# Changing a nanobody against a polymerase nucleotidyl transferase domain

The target is a polymerase nucleotidyl transferase domain-containing protein from unclassified Chloroflexota.

Target sequence: MSQIMLSIILDELRAKVSDLFGEQLESVILYGSHARGDARTDSDIDILIILLYDFDYFQMVNKVSYLTSEISLKYGVVISSAFITKEEFDQLRTPFLINIKQEGILV

Starting nanobody, numbered sequentially along the chain: QVQLVESGGGLVQSGDSLRLSCTASGRGFSDLSLGWYRQAPGKRRELVADITPGGVTDYADSVKGRFTISRDNTKDTVYLQMNSLKPEDTAVYYCNAFRESAFQIYWGKGTQVTVSS

Modelled complex:
């Protein structure tokens, strides 16, 4: 997948996520192999959606599943979405989140 | 879904020891990263210690050498042994669990630790 195609997908994703969450959206971060630059052809596009307020996990999955499925079908990709509050993102120090803070790319 | 319940907090004197426990309900405890965070009045919640599924530990500088985190996967429980307690350790202590595979984060309701001089 070209970097141009990745940019098109991420722009569409950011716009749709922004429309869906409005003021609750703090930011969207690309992480994982695409952010590191070592993605394979079949690598998922890993997205972290950072929200300002507490949320219910199943509610967020339901809100986003239609949107990501639509983009995935349109471009022939797999999008993996995760959610965290800004407060948690700033506070938690697990190795996984530290790597995202170091390697993630603002979308 | 995981629920976390802390216990073992209380009022102690400077120099005392306490052991906090956090028991998880639900499935997949062995896959969780676990941690203890604390929040003093008027301050942000801060890391105290965490432990990965593989048993790798990390500590805040202010507690190194005094506090020890451990886990018992047969009891679905994570512990914080707190030795040589200081008034500066006074805080609400929160248990945290993170399931990386599903990006799920869980918090306990906290247990108060108060260290008098």
């Amino acid at each position: 997948m070209s970097q141009i195609m990745l940019s098109i997908i991420l722009d569409e994703l950011r716009a749709k996520v922004s429309d869906l969450f409005g003021e609750q959206l703090e930011s969207v971060i690309l992480y994982g192999s695409h952010a590191r630059g070592d993605a394979r052809t079949d690598s998922d596009i890993d997205i972290l959606i950072i929200l300002l307020y507490d949320f219910d996990y199943f509610q967020m999955v339901n809100k986003v599943s239609y949107l990501t499925s639509e983009i995935s079908l349109k471009y022939g990709v797999v999008i993996s979405s995760a959610f965290i509050t800004k407060e948690e993102f700033d506070q938690l120090r697990t190795p996984f989140l530290i790597n995202i803070k170091q390697e993630g790319i603002l979308v | 879904q995981v629920q976390l319940v802390e216990s073992g907090g209380g009022l102690v004197q400077s120099g005392d020891s306490l052991r906090l426990s956090c028991t998880a309900s639900g499935r997949g405890f062995s896959d969780l990263s676990l941690g203890w965070y604390r929040q003093a009045p008027g301050k942000r919640r801060e890391l105290v210690a965490d432990i990965t599924p593989g048993g790798v530990t990390d500590y805040a500088d202010s507690v190194k050498g005094r506090f020890t985190i451990s886990r018992d996967n047969t009891k679905d429980t994570v512990y914080l042994q707190m030795n040589s307690l200081k008034p500066e350790d006074t805080a609400v202590y929160y248990c945290n669990a993170f399931r990386e595979s599903a990006f799920q984060i869980y918090w306990g309701k906290g247990t108060q630790v108060t260290v008098s001089s």

All structures and shifts in binding described here come from prediction, not experiment.

## Step 1: D to S at position 50, N to H at 96, F to G at 98

Changing these three nanobody residues together comes out far behind in the prediction. In the parent sequence, D50 in CDR2 grazes target R93 and T94. In CDR3, N96 grazes target L92 and F98 rests against target T94 and F96. The variant has no reliable pose. Losing the aromatic ring is a plausible cause, but the three changes cannot be separated.

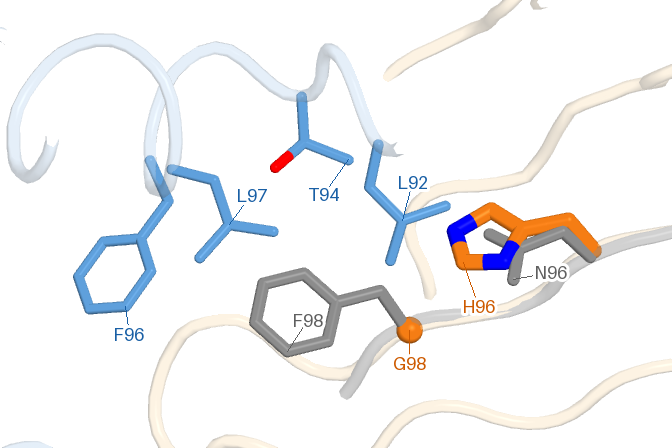
F to G at 98 and N to H at 96, overlaid on the parent's pose near target L92, T94, F96 and L97, with old side chains gray, new ones orange and target residues blue. These views use one predicted model apiece and draw its polar contacts as dashes; a bond that most other predictions lack is treated as absent in the text.

## Step 2: R to H at position 99

This CDR3 change is predicted to be harmless, though it brings no gain. Neither arginine nor histidine keeps a steady contact with the target, which probably explains the indifference. The parent sequence keeps R99.

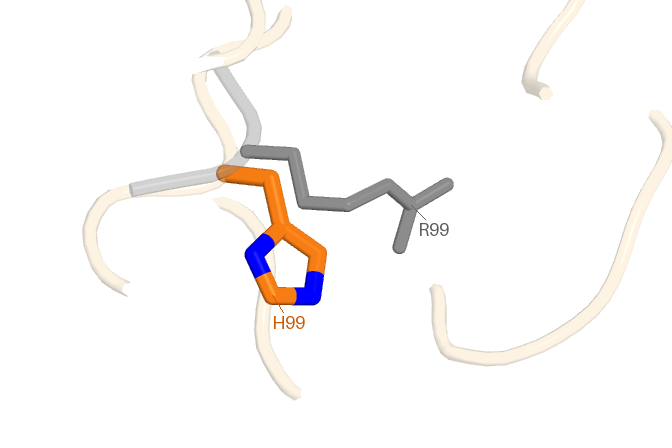
R to H at 99, with no target residue near enough to draw.

## Step 3: I to M at position 105

Methionine at this CDR3 position is predicted to be very harmful. The parent's I105 lies against target I84, E88 and L92, and without it the complex cannot be placed with confidence. Methionine is also hydrophobic, so its longer, more flexible shape may be the problem.

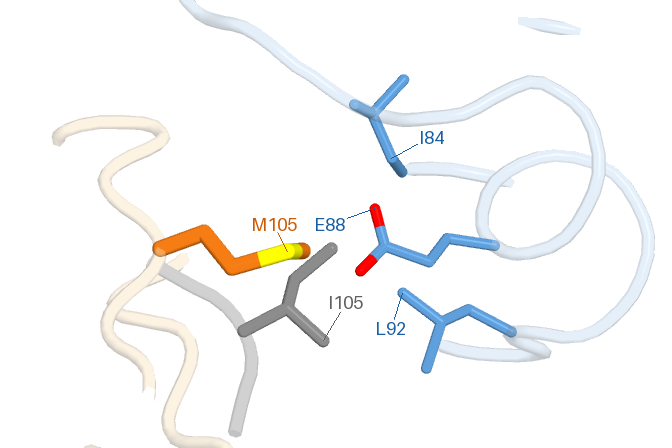
I to M at 105, beside target I84, E88 and L92.

## Step 4: I to A at position 105

Alanine also falls far behind in the prediction, leaving the pose uncertain. A lone methyl group probably cannot cover target I84 and L92 as isoleucine does. I105 stays.

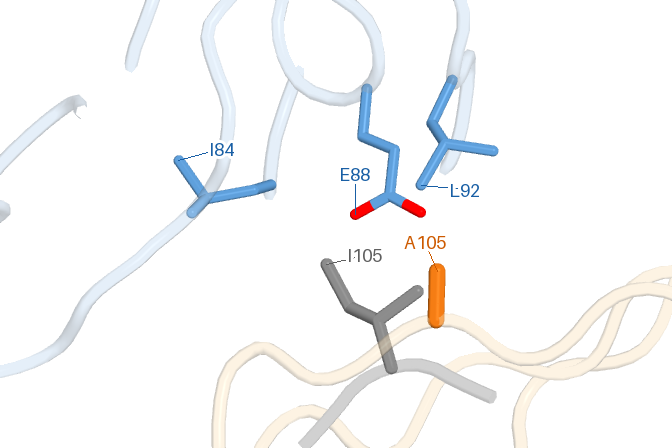
I to A at 105, with target I84, E88 and L92.

## Step 5: E to M at position 100

The prediction puts this CDR3 change well behind the parent sequence. Nanobody E100 leans on target F96, while the methionine variant finds no dependable pose. Methionine would normally suit an aromatic neighbour, so that contact does not explain the loss.

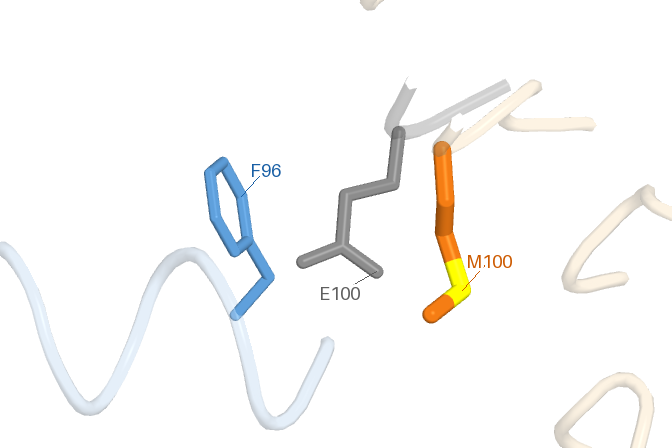
E to M at 100, overlaid on the parent's pose next to target F96.

## Step 6: F to D at position 98

Aspartate here is predicted to do great harm, and no convincing complex forms. The parent's F98 covers target T94 and F96. A short, charged side chain gives up that nonpolar surface and is costly to bury, so the ring appears to matter in its own right.

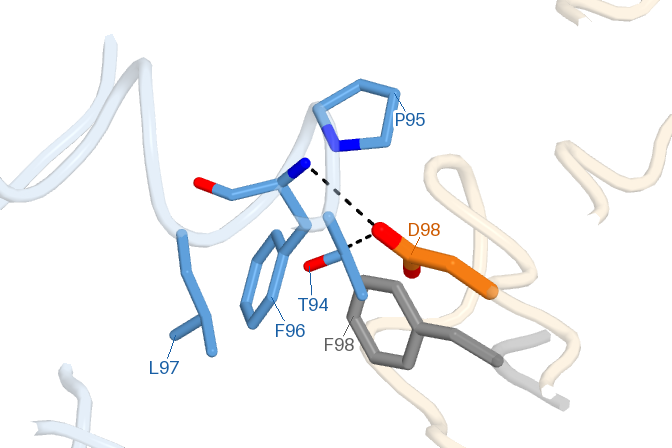
F to D at 98, among target T94, P95, F96 and L97.

## Step 7: N to D at position 96

This variant comes out far behind in the prediction. Nanobody N96 only brushes target L92, yet with aspartate the pose becomes unreliable. The two side chains are nearly the same size, so the new charge or the lost hydrogen-bond donor may be responsible. The faint contact alone does not account for it.

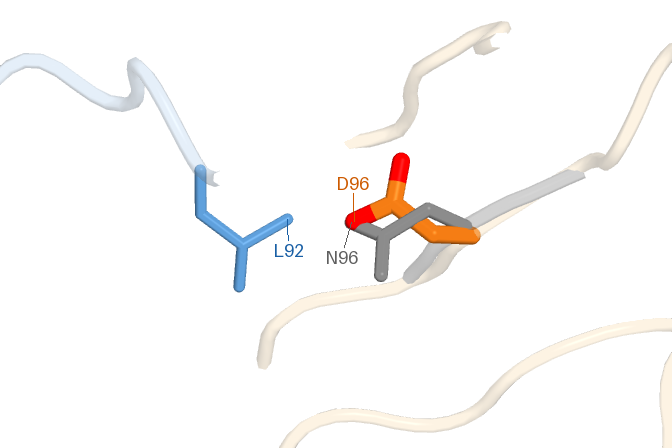
N to D at 96, overlaid on the parent's pose near target L92.

## Step 8: I to Y at position 105

Tyrosine is predicted to be strongly harmful. No trustworthy pose remains to replace the packing of I105 on target I84, E88 and L92. With longer, smaller and now bulkier residues all faring badly, this site seems to demand a close fit.

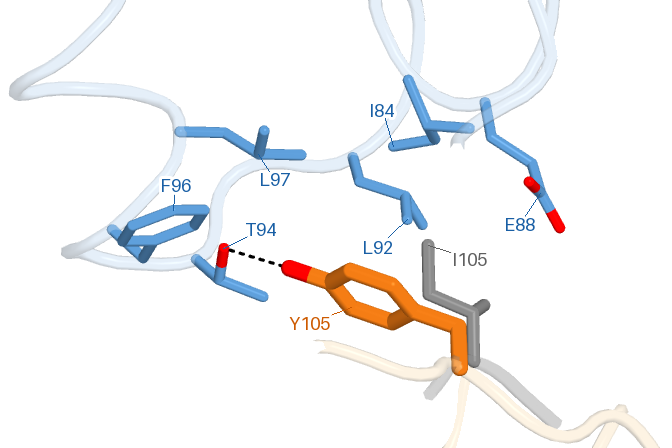
I to Y at 105, surrounded by target I84, E88, L92, T94, F96 and L97.

## Step 9: F to I at position 103

Isoleucine at this CDR3 position lands far behind in the prediction. The parent's F103 sits in a largely hydrophobic pocket formed by target L48, A82, F83, I84, F96, L97 and I100, whereas the variant has no settled pose. Isoleucine branches right next to the backbone, which may make it the wrong shape to enter. The starting design is still the parent sequence.

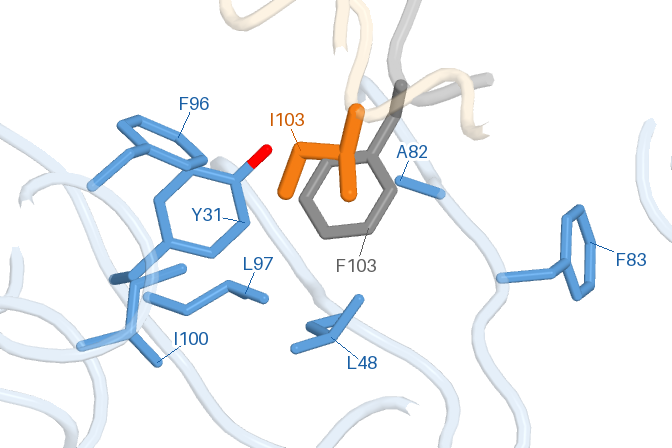
F to I at 103, with target Y31, L48, A82, F83, F96, L97 and I100.

## Step 10: D to Y at position 50

Tyrosine in this CDR2 position comes out ahead in the prediction. Where aspartate only skims target R93 and T94, Y50 lies against both and reaches P95. The longer, neutral side chain probably meets this stretch of the target better, even at the cost of a negative charge near an arginine. Y50 enters the parent sequence.

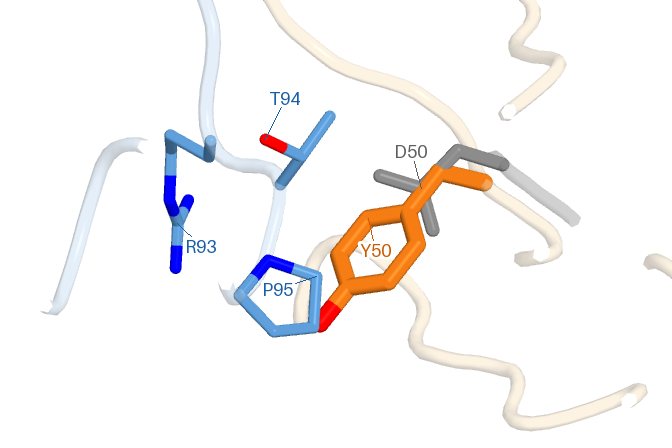
D to Y at 50, alongside target R93, T94 and P95.

## Step 11: S to D at position 33

This CDR1 change comes out level in the prediction. The light touch of S33 on target T94 becomes firmer packing with aspartate, and nanobody Q104 picks up target Y57. The added contact brings no clear benefit, and the parent sequence keeps serine.

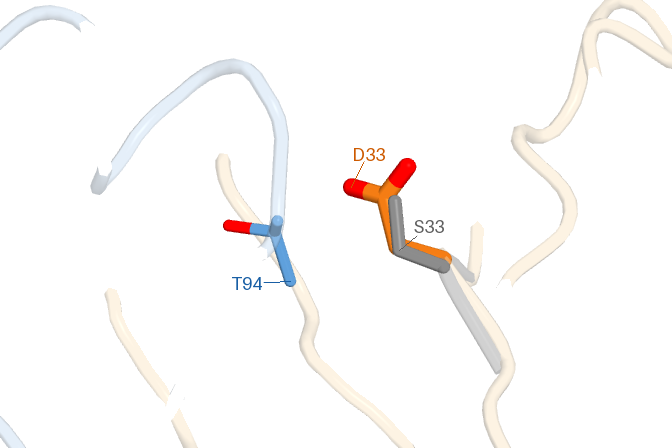
S to D at 33, next to target T94.

## Step 12: A to P at position 102, F to L at 103, I to V at 105

Together, these CDR3 changes are predicted to be helpful, and all three are carried forward. P102 settles against target Y57, which alanine only brushes. L103 keeps target A82, I84 and F96 but gives up L48, L97 and I100. V105 retains isoleucine's partners, target I84, E88 and L92. Elsewhere, nanobody F98 gains target L92, while nanobody Y50 loses target T94.

Proline may stiffen the loop while the smaller hydrophobic residues let it seat differently, but this step cannot credit any one change.

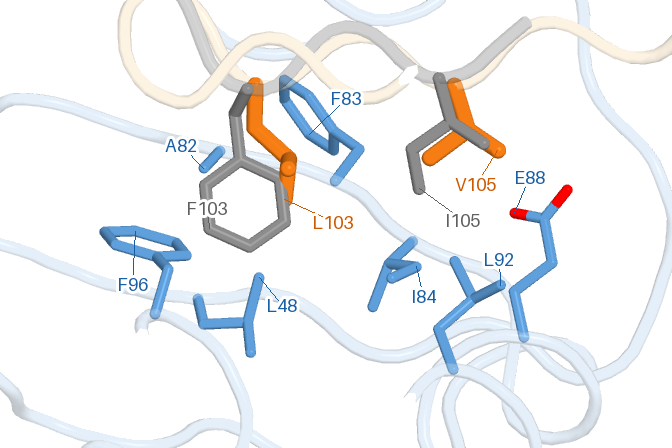
F to L at 103 and I to V at 105, against target L48, A82, F83, I84, E88, L92 and F96.

## Step 13: Y to E at position 50, F to S at 98, V to K at 105

This combination is predicted to be severely harmful and yields no credible pose. In the parent sequence, Y50 rests on target P95, F98 on target L92, T94, F96 and L97, and V105 on target I84, E88 and L92. Putting polar or charged groups at all three sites probably strips away much of the hydrophobic packing, though each one's share is unknown.

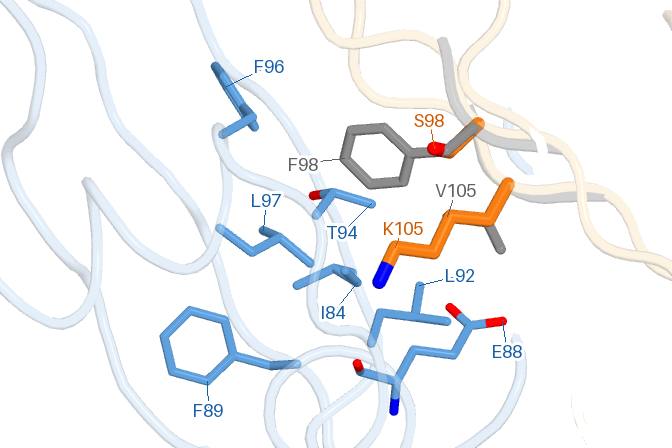
V to K at 105 and F to S at 98, overlaid on the parent's pose by target I84, E88, F89, L92, T94, F96 and L97.

## Step 14: S to D at position 33

On the current parent sequence, aspartate comes out ahead in the prediction and is kept. S33 now has no steady target contact, and D33 lightly touches target T94 and P95. Such faint contacts say little about the gain. The same change made no difference in step 11, so its value seems to depend on the altered CDR3.

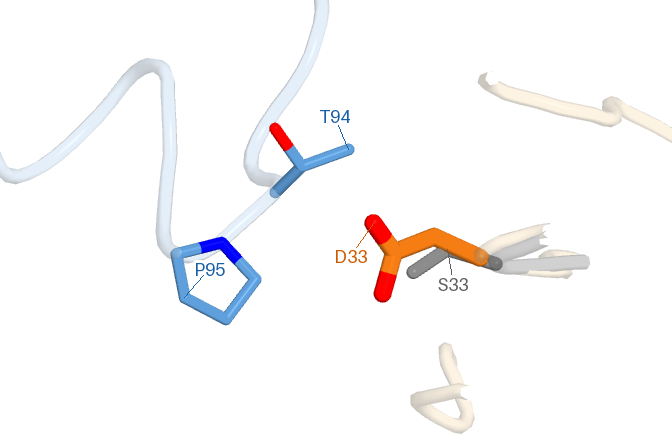
S to D at 33, near target T94 and P95.

## Step 15: P to F at position 102

Phenylalanine drops the design far behind in the prediction. P102 sits against target Y57, whereas F102 merely grazes Y57 and A82. Nanobody F98 also loses target L92, and nanobody L103 loses target I84. The bulky ring, or the loss of proline's rigidity, seems to unseat neighbouring parts of CDR3. Proline stays.

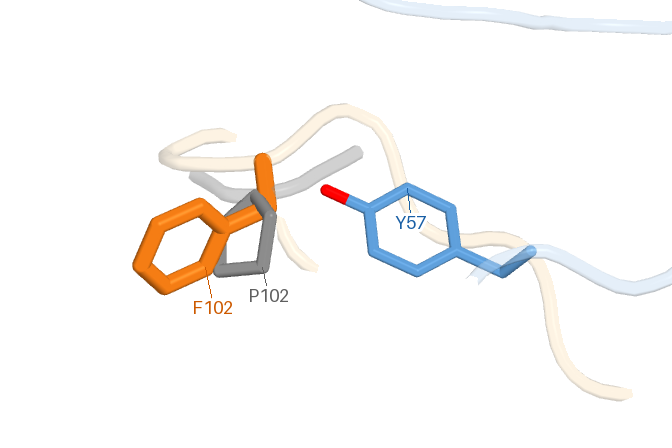
P to F at 102, beside target Y57.

## Step 16: L to F at position 103

Restoring the original phenylalanine is predicted to be very harmful. It keeps leucine's contacts with target A82, I84 and F96 and adds L48 and L97, but nanobody F98 comes away from target L92. With P102 and V105 in place, the larger ring may fill the pocket at the expense of the loop's overall fit. The parent sequence keeps L103.

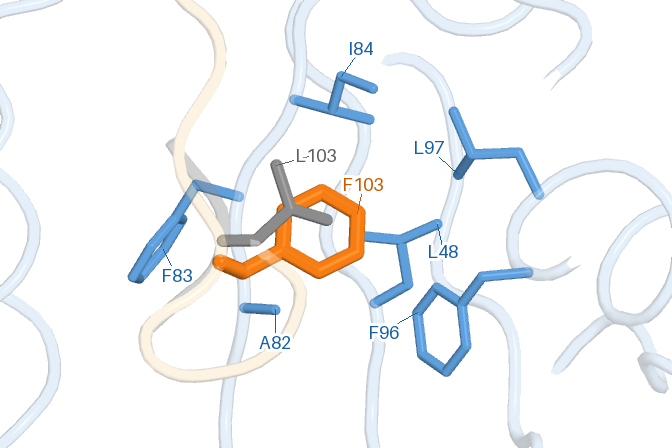
L to F at 103, among target L48, A82, F83, I84, F96 and L97.

## Step 17: Y to Q at position 50

Glutamine is predicted to be helpful and is carried forward. Tyrosine's packing on target P95 gives way to a hydrogen bond with the backbone of target R93. Like tyrosine, glutamine is neutral and reaches farther than the original aspartate, and its amide appears better matched to the exposed main chain.

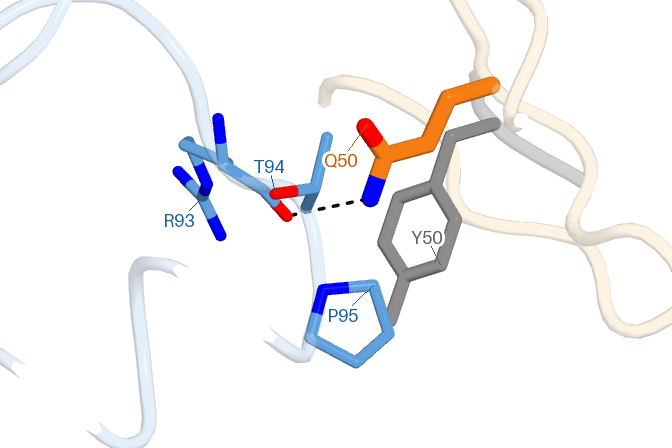
Y to Q at 50, with target R93, T94 and P95.

## The final design

The best design of the run carries D33, Q50, P102, L103 and V105. It comes out far ahead of the start in the prediction, with a confidently modelled interface.

Final sequence: QVQLVESGGGLVQSGDSLRLSCTASGRGFSDLDLGWYRQAPGKRRELVAQITPGGVTDYADSVKGRFTISRDNTKDTVYLQMNSLKPEDTAVYYCNAFRESPLQVYWGKGTQVTVSS

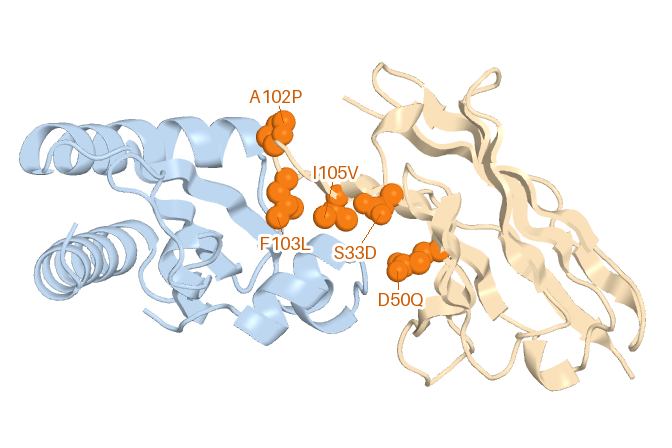
The final complex, with the target pale blue, the nanobody pale orange and side chains that differ from the start as orange spheres.

## What this target wants from a binder

The predictions favor a closely fitted hydrophobic CDR3. Nanobody F98 supplies an aromatic ring over target L92, T94, F96 and L97. Position 103 meets target A82, I84 and F96, with leucine preferred once P102 and V105 are present. Position 105 suits a compact, branched residue, valine or isoleucine, against target I84, E88 and L92. Proline is favored over phenylalanine at 102, although in the final model it is nanobody Q104 that rests on target Y57.

Around this core, the predictions favor neutral glutamine at 50, bonded to the backbone of target R93, and aspartate at 33 against target T94. In CDR2, D58 forms a salt bridge with target R93, and T52 lies on target P95. The framework also takes part, though it was never varied: R45 and W107 hydrogen-bond to target Q91 and E88 respectively, Y37 covers target Q91 and L92, and L47 rests on target R93.

The changes to avoid, by these predictions, are aspartate at nanobody 96 or 98, methionine at 100, isoleucine at 103, and alanine, methionine or tyrosine at 105. Extra bulk is no safe route to better predicted binding, since a residue that touches more of the target can cost its neighbours their fit.